How does an antibody hold a surface that is both charged and greasy? The site considered here, on a cupin domain-containing protein from Sphingorhabdus, mixes many acidic side chains and a few arginines with aromatic and aliphatic patches. A binder has to cover the nonpolar parts without leaving polar groups cut off from both water and a partner.

Target sequence: MLVRSFQTETAEREEFAPAPDRLVNGNPAGETRNAYESADGRKYFGEWSCSAGAWRVNYSEWEYCRILEGNVRLTNNDGSVVEAGPGGNLVIEPGFEGVWENLTPVRKLYVIDLGEGGSE

Starting antibody Fv: VH: QVQLQQSGPRLVRPSQTLSLTCAISGDSVTAKRVIWSWIRQSPSRGLEWLGRTNYRGEWNDDYAVSVKSRITVNPDTSRNQFTLQLNSVTPEDTALYYCARLIFNLMFHSRYFDYWGQGTLVTVSS VL: QSALTQPASVSGSPGQSITISCTGTSSDVYRLLNVSWYQQHPDKAPKVLLYEFQVDASGVSSRFSGSKSGNTASLTISGLQAEDQADYHCSSVDGGGRAVFGGGTKLTVL

Computed backbone of the complex, before any changes:
Amino acid sequence: MLVRSFQTETAEREEFAPAPDRLVNGNPAGETRNAYESADGRKYFGEWSCSAGAWRVNYSEWEYCRILEGNVRLTNNDGSVVEAGPGGNLVIEPGFEGVWENLTPVRKLYVIDLGEGGSE
Amino acid sequence: QVQLQQSGPRLVRPSQTLSLTCAISGDSVTAKRVIWSWIRQSPSRGLEWLGRTNYRGEWNDDYAVSVKSRITVNPDTSRNQFTLQLNSVTPEDTALYYCARLIFNLMFHSRYFDYWGQGTLVTVSS
Amino acid sequence: QSALTQPASVSGSPGQSITISCTGTSSDVYRLLNVSWYQQHPDKAPKVLLYEFQVDASGVSSRFSGSKSGNTASLTISGLQAEDQADYHCSSVDGGGRAVFGGGTKLTVL
């Protein structure tokens, strides 16, 4: 199928929580509902929700997300800060190192691209 | 506790097919967020990834370019195991072969081999 | 061919700290965020020490730590002990589940 439709609401729920040694603040916990996966296993689309808190993140992949509810703050290791609230869009480029903070409980849609495999 | 138990012949003649089996206990070969891999080790090449398979509603496989024309990794859900088949072997395929479970978790950004089989030294010679 | 370069050998005395490097190409810098480190004793399978360049695997001593700078990931072993004598491998796994390994580093504890 070259054109696919899907629903996040009916996708299988999976628990989400940052690893304890990555926590910066709070005890965030939530879930994902991954509704789409490309045939090669490199592209994903789904919905994520998570309670308030902050944790360190390292992105070796590309992510687009749209914030549906709540407010997030991303702090780069260089100190620069990006915030987004409902209706906001974020693109996180491969190589981002920093802190993801849910200032409130957050719900987002995401598209993740894990990048090229093994062509090197 | 996950364990990977390897079996298969230790001597294979040139031009024949090397076949190894990795039996899984404590997990399922169809488990989510994991990938079942074969890796070999030799003094001249060190650790070398050969290929893998995983289940995501369908079986998905991928292989190293160096062996792609000769290799197959086959899952077996009824026995909860996966096999390596390497065709047309030469003495350069002499190595210590490992199966390994790759943690591949999108949401935790985790990619590492957490469990390895015990290793099988395979010699290819006349 | 993407390669991870490790020194062939390093040595240290009990109680010292040593560092083993794992260097990728400049075009692969962000892939070092997914570096994992393995310890391999003679005649044993590798055992994971760290993943995501700095996260300790379950049951691994805090004497093992990881860092990254530029295109180099580093494994540091503090308070060196005789049982740390082993081979050490770095690895990176791409988005398709393909892995590359460094050439390995033999650690000798004097």

HC and LC mark the binder's heavy and light chains, each numbered sequentially. All structures and effects on binding described here come from computation, not from experiment.

## Mutant 1: LC p.Tyr30Phe

LC Tyr30, in CDR-L1, rests against target Ser60 and Pro94. Is it true that LC p.Tyr30Phe would impair recognition of the target?

It is not; predicted recognition stays steady. Phenylalanine keeps the contact with target Ser60, though not with Pro94, which suggests that the hydroxyl contributes little. The starting design remains the best design so far.

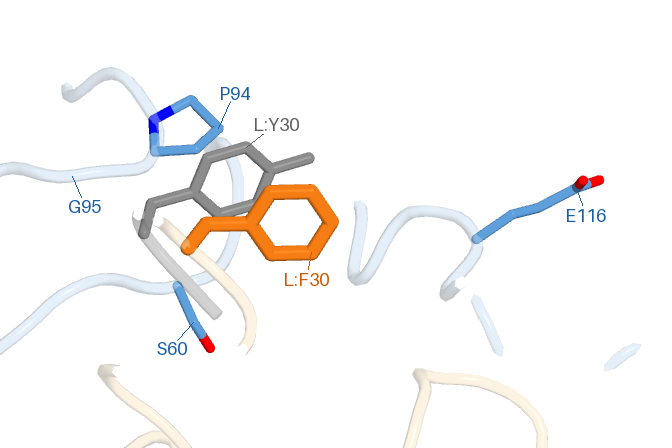
LC p.Tyr30Phe is shown with the old side chain in gray, the new one in orange, and target Ser60, Pro94, Gly95 and Glu116 in blue. The close-ups each come from a single predicted structure, whose polar contacts are dashed; the description keeps to bonds found in a majority of the models.

## Mutant 2: LC p.Leu33Asn

LC Leu33, also in CDR-L1, lies against target Asn58, Ser60, Gly95 and Glu97. Does LC p.Leu33Asn leave binding intact?

Yes, modelled binding is essentially untouched. The asparagine hydrogen-bonds to target Asn58 and the backbone of Tyr59, while LC Phe53 settles against target Glu97. These gains may simply offset the lost leucine packing. The swap is not kept.

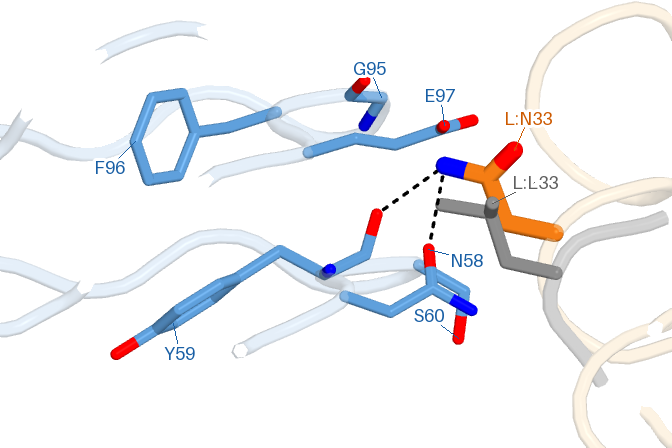
LC p.Leu33Asn is shown with target Asn58, Tyr59, Ser60 and Glu97.

## Mutant 3: HC p.Arg33Tyr and p.Arg56Leu

HC Arg33 in CDR-H1 forms a salt bridge with target Glu14, and HC Arg56 in CDR-H2 lies against target Glu37 and pairs with its charge. Would adopting HC p.Arg33Tyr and p.Arg56Leu improve our hit?

No, a large setback is predicted. The mutant has no reliable placement on the target, so its contacts are unknown. Removing positive charge opposite an acidic patch is a plausible cause, but neither swap can be blamed alone. Both are dropped.

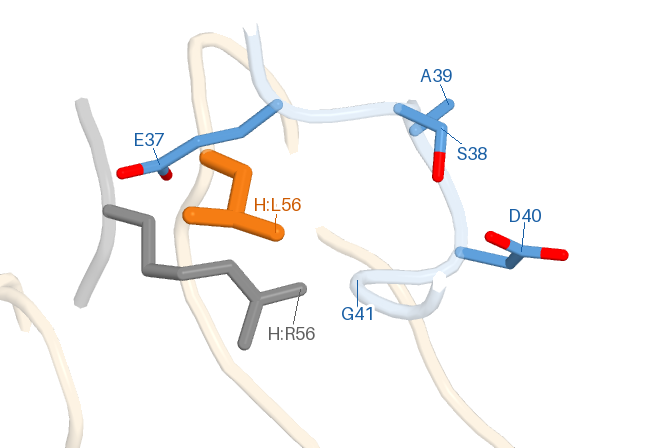
HC p.Arg56Leu is shown beside the target stretch from Glu37 to Gly41.

## Mutant 4: LC p.Asp28His and p.Gly95Gln

LC Asp28 in CDR-L1 has no consistent partner on the target, and LC Gly95 in CDR-L3 only grazes target Gly41, Arg42 and Leu114. Does the antibody bind better with LC p.Asp28His and p.Gly95Gln?

No, it is predicted to bind far worse, and the modelled complex is too uncertain to read. Glutamine may crowd a tight space or disturb a loop shape that needs glycine, although the histidine could also contribute. Neither swap is kept.

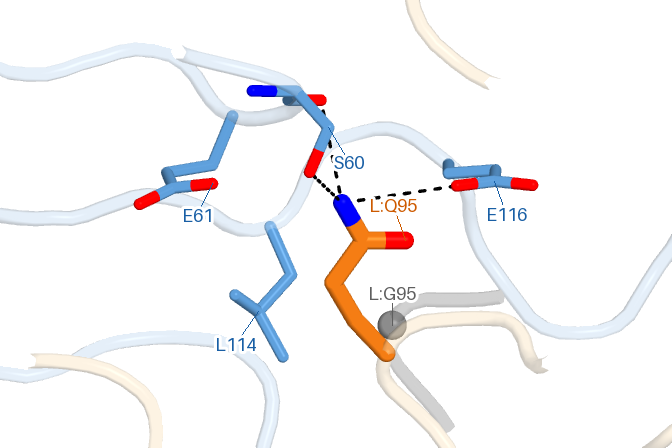
LC p.Gly95Gln is shown with target Ser60, Glu61, Leu114 and Glu116.

## Mutant 5: LC p.Asn34Tyr

LC Asn34 in CDR-L1 hydrogen-bonds to target Ser60. Is it true that LC p.Asn34Tyr would impair recognition?

It is; predicted recognition is severely impaired, and no dependable bound arrangement emerges. A likely reason is that a bulky aromatic ring cannot fit where the small amide sits. The asparagine stays.

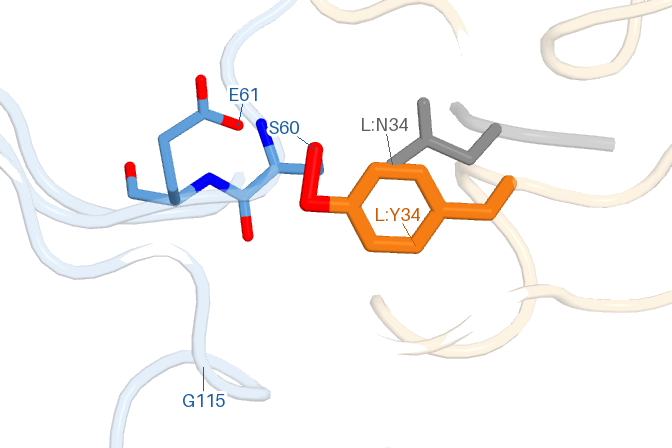
LC p.Asn34Tyr is shown with target Ser60, Glu61 and Gly115.

## Mutant 6: HC p.Lys32His and LC p.Gly95Val

HC Lys32 in CDR-H1 forms salt bridges with target Glu12 and Glu14, while LC Gly95 brushes target Gly41, Arg42 and Leu114. Do HC p.Lys32His and LC p.Gly95Val leave binding intact?

No, they greatly impair computed binding and leave the geometry of the complex in doubt. Histidine is shorter than lysine and mostly neutral, and branched valine restricts a backbone far more than glycine does. Either change could be responsible, and both are discarded.

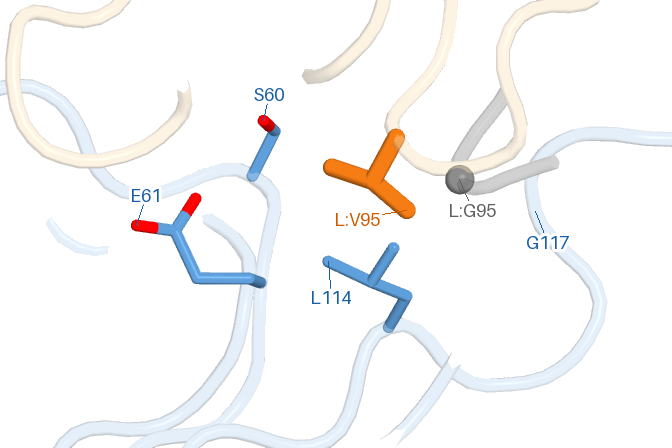
LC p.Gly95Val is shown with target Ser60, Glu61, Leu114 and Gly117.

## Mutant 7: HC p.Met107Ile and p.His109Asn

In CDR-H3, HC Met107 nestles against target Phe16, Thr32 and Tyr110. HC His109 contacts target Tyr59 and Glu61, hydrogen-bonding to the latter. Would moving to HC p.Met107Ile and p.His109Asn improve our hit?

No, the prediction is a major setback, with no trustworthy structure to inspect. Isoleucine may fit poorly where flexible methionine lies, or asparagine may fail to reproduce the histidine ring's reach and packing. The effects cannot be separated, and neither swap is retained.

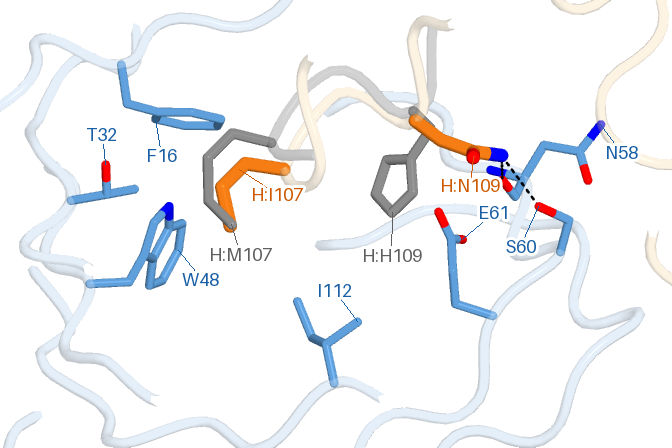
HC p.Met107Ile and p.His109Asn are shown with target Phe16, Thr32, Trp48, Ser60 and Glu61.

## Mutant 8: HC p.Asn60Thr

HC Asn60 in CDR-H2 makes only glancing contact with target Ala39. Does the antibody bind better with HC p.Asn60Thr?

No, predicted binding is about the same. Threonine is just as marginal at target Ala39, probably because this position lies at the rim. HC Arg56 gains contact with target Gly41, and LC Arg98 no longer sits near the like charge of target Arg42, without evident benefit. The starting design is still the best design so far.

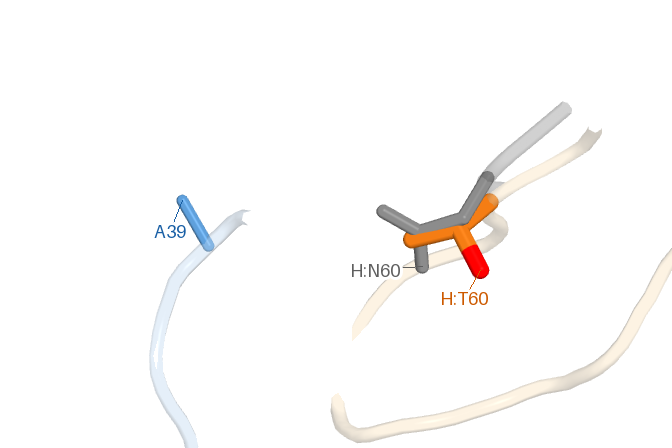
HC p.Asn60Thr is shown beside target Ala39.

## Mutant 9: LC p.Gly97Phe

LC Gly97 in CDR-L3 makes no lasting contact with the target. Is it true that LC p.Gly97Phe would impair recognition?

It is not; predicted recognition improves greatly. The new ring lies against target Leu114, and covering that nonpolar side chain probably helps. Elsewhere, HC Arg33 gains a salt bridge with target Glu37, and HC Arg56 reaches target Gly41 and hydrogen-bonds to the Ala39 backbone.

HC Leu106 gives up target Leu114, and LC Asn34 loses its hydrogen bond to target Ser60. That bond thus looks dispensable, which supports bulk as the trouble in mutant 5. This mutant becomes the best design so far.

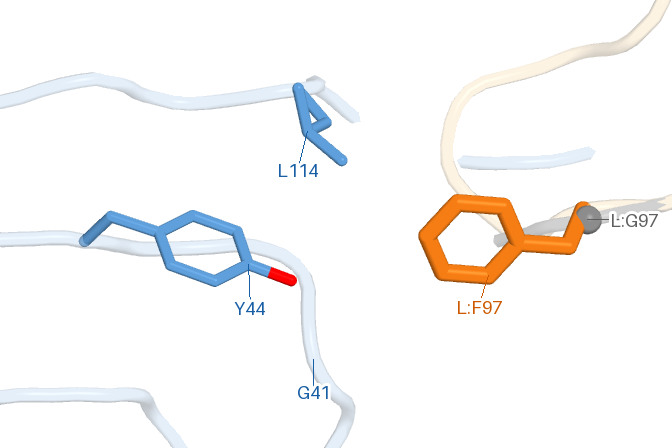
LC p.Gly97Phe is shown with target Gly41, Tyr44 and Leu114.

## Mutant 10: HC p.Arg56Leu and p.Met107Ala

HC Arg56 now engages target Glu37, Gly41 and the Ala39 backbone, while HC Met107 touches target Phe16, Thr32, Trp48 and Tyr110. Do HC p.Arg56Leu and p.Met107Ala leave binding intact?

Yes, computed binding is essentially unchanged. Leucine only skims target Glu37 through Gly41, alanine retains just target Phe16, and HC Leu106 and Phe108 lose some packing. New hydrogen bonds from HC Asn60 to the target Asp40 backbone and from HC His109 to target Glu63 may compensate, though the contacts do not fully explain the tolerance. Neither original side chain appears essential in this background, but the swaps are not kept.

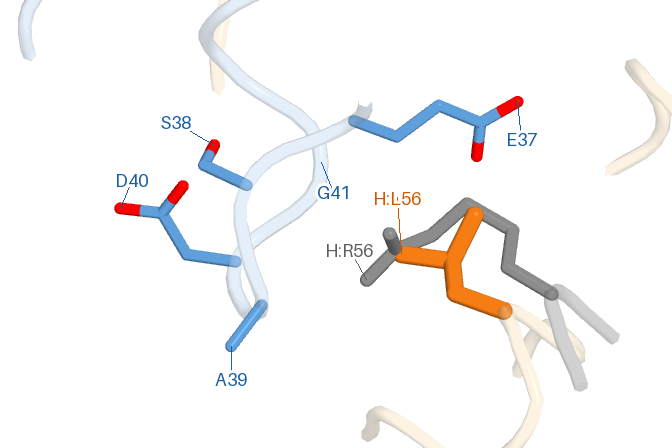
HC p.Arg56Leu is shown with target Glu37, Ser38, Ala39, Asp40 and Gly41.

## Mutant 11: HC p.Phe104Leu

HC Phe104 in CDR-H3 presses against target Tyr44 and Leu114. Would trading the best design so far for its HC p.Phe104Leu mutant improve our hit?

No, a setback is predicted. Leucine touches the same residues, but HC Leu106 loses target Asn34 and Tyr110, and HC Phe108 loses target Trp55. A new backbone hydrogen bond from HC His109 to target Ser60 apparently does not make up for this. The aromatic ring may help position the whole loop, and it stays.

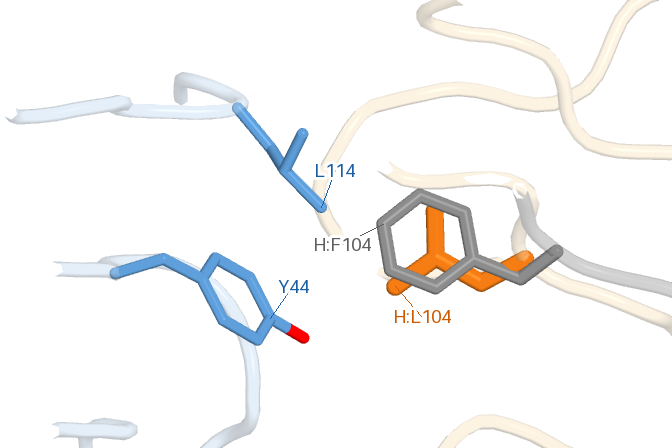
HC p.Phe104Leu is shown with target Tyr44 and Leu114.

## Mutant 12: HC p.Arg33Tyr and LC p.Gly95Ala

HC Arg33 now forms salt bridges with target Glu14 and Glu37, and LC Gly95 lightly touches target Gly41, Arg42, Leu114 and Gly115. Does the antibody bind better with HC p.Arg33Tyr and LC p.Gly95Ala?

No, it is expected to bind worse. Alanine gains packing against target Leu114, but tyrosine only brushes the glutamates, and HC Arg56 loses its hold on target Ala39 and Gly41. The missing salt bridges are a plausible cause, consistent with mutant 3. However, every mutant replacing LC Gly95 also fares worse, so the blame remains unresolved. Both swaps are dropped.

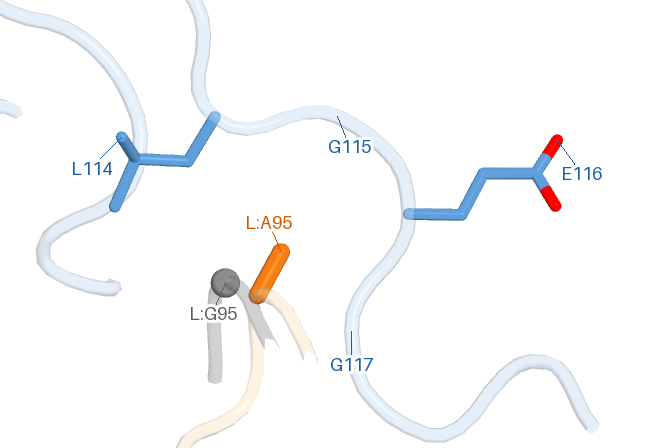
LC p.Gly95Ala is shown beside the target stretch from Leu114 to Gly117.

## Mutant 13: LC p.Gln54Asp and p.Asp56His

In CDR-L2, LC Gln54 scarcely reaches target Arg56 and Asn58. LC Asp56 hydrogen-bonds through its backbone to target Asp21, bringing like charges close together. Is it true that LC p.Gln54Asp and p.Asp56His would impair recognition?

It is not; modelled recognition improves. LC Asp54 forms salt bridges with target Arg22 and Arg56, while LC His56 keeps the backbone bond to target Asp21 and adds one from its side chain. Nearby, LC Glu52 gains a backbone hydrogen bond to target Arg22, and LC Val55 meets target Asp21.

Better charge matching probably outweighs some lost CDR-H3 packing, though neither swap can take the credit alone. Both join LC Phe97 in the best design so far.

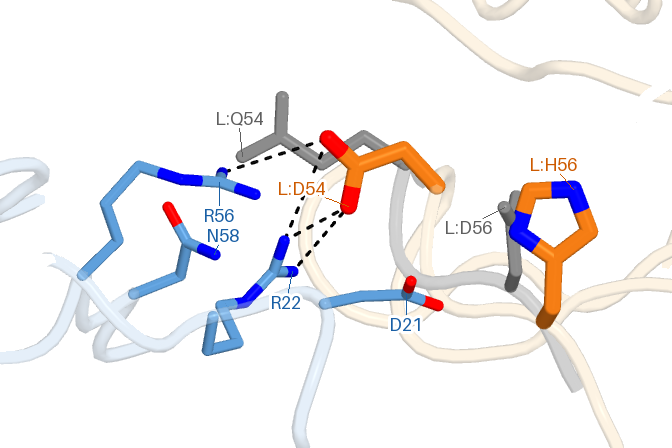
LC p.Gln54Asp and p.Asp56His are shown with target Asp21, Arg22, Arg56 and Asn58.

## Mutant 14: HC p.Asn54Leu and p.Phe108Gln

HC Asn54 in CDR-H2 has no regular contact with the target, while HC Phe108 in CDR-H3 lies across target Phe16, Ala17 and Pro18. Do HC p.Asn54Leu and p.Phe108Gln leave binding intact?

Yes, and they are predicted to improve it. Glutamine stays against target Pro18 and hydrogen-bonds to the backbone of Ala17 and Ala19, which a phenyl ring cannot do. Leucine only grazes target Ala39 and Asp40, but HC Arg56 and Asn60 now rest against those residues. Satisfying the exposed backbone and seating CDR-H2 more closely could each contribute. Both swaps are kept.

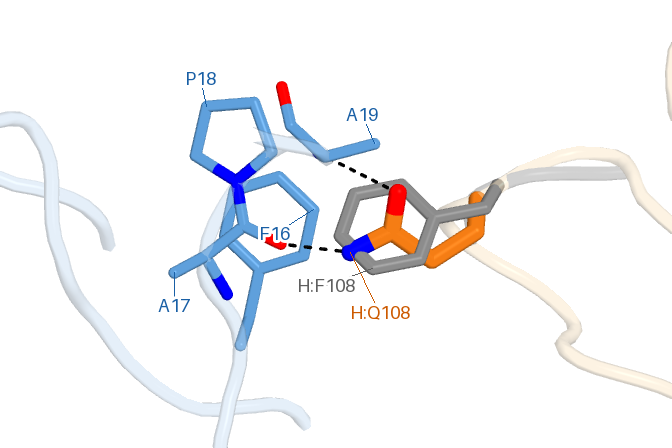
HC p.Phe108Gln is shown with target Phe16, Ala17, Pro18 and Ala19.

## What does this target want from a binder?

Mutant 14 is the best design overall, with a confidently modelled interface and far better predicted binding than the start. It carries HC p.Asn54Leu and p.Phe108Gln together with LC p.Gln54Asp, p.Asp56His and p.Gly97Phe.

Final sequence: VH: QVQLQQSGPRLVRPSQTLSLTCAISGDSVTAKRVIWSWIRQSPSRGLEWLGRTLYRGEWNDDYAVSVKSRITVNPDTSRNQFTLQLNSVTPEDTALYYCARLIFNLMQHSRYFDYWGQGTLVTVSS VL: QSALTQPASVSGSPGQSITISCTGTSSDVYRLLNVSWYQQHPDKAPKVLLYEFDVHASGVSSRFSGSKSGNTASLTISGLQAEDQADYHCSSVDGGFRAVFGGGTKLTVL

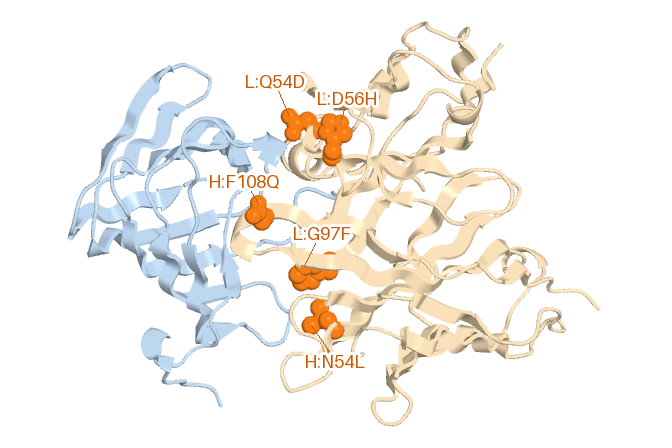
The whole final complex is shown with the target in pale blue, the binder in pale orange, and side chains that differ from the start as orange spheres.

The predictions favor aromatic cover for target Leu114, supplied by LC Phe97 and HC Phe104, each supported by a swap made alone. HC Leu106 and Met107 extend the nonpolar contact over target Phe16, Tyr44, Tyr110 and Ile112, and HC His109 hydrogen-bonds to target Glu61.

Around this core they favor matched polar partners, on evidence from paired swaps. Positive HC Lys32 and Arg33 face target Glu12, Glu14 and Glu37, while acidic LC Asp54 faces target Arg22 and Arg56. Hydrogen-bonding side chains suit LC position 56, opposite target Asp21, and HC position 108, opposite the target backbone at Ala17 and Ala19.

There appears to be some latitude at LC positions 30 and 33 and HC position 60, and, with LC Phe97 present, at HC positions 56 and 107. The predictions argue against a bulky ring at LC position 34 and against reducing HC Phe104 to leucine. Less certainly, they disfavor enlarging LC Gly95, removing positive charge from CDR-H1, placing an acid beside target Asp21, and combining HC Ile107 with Asn109.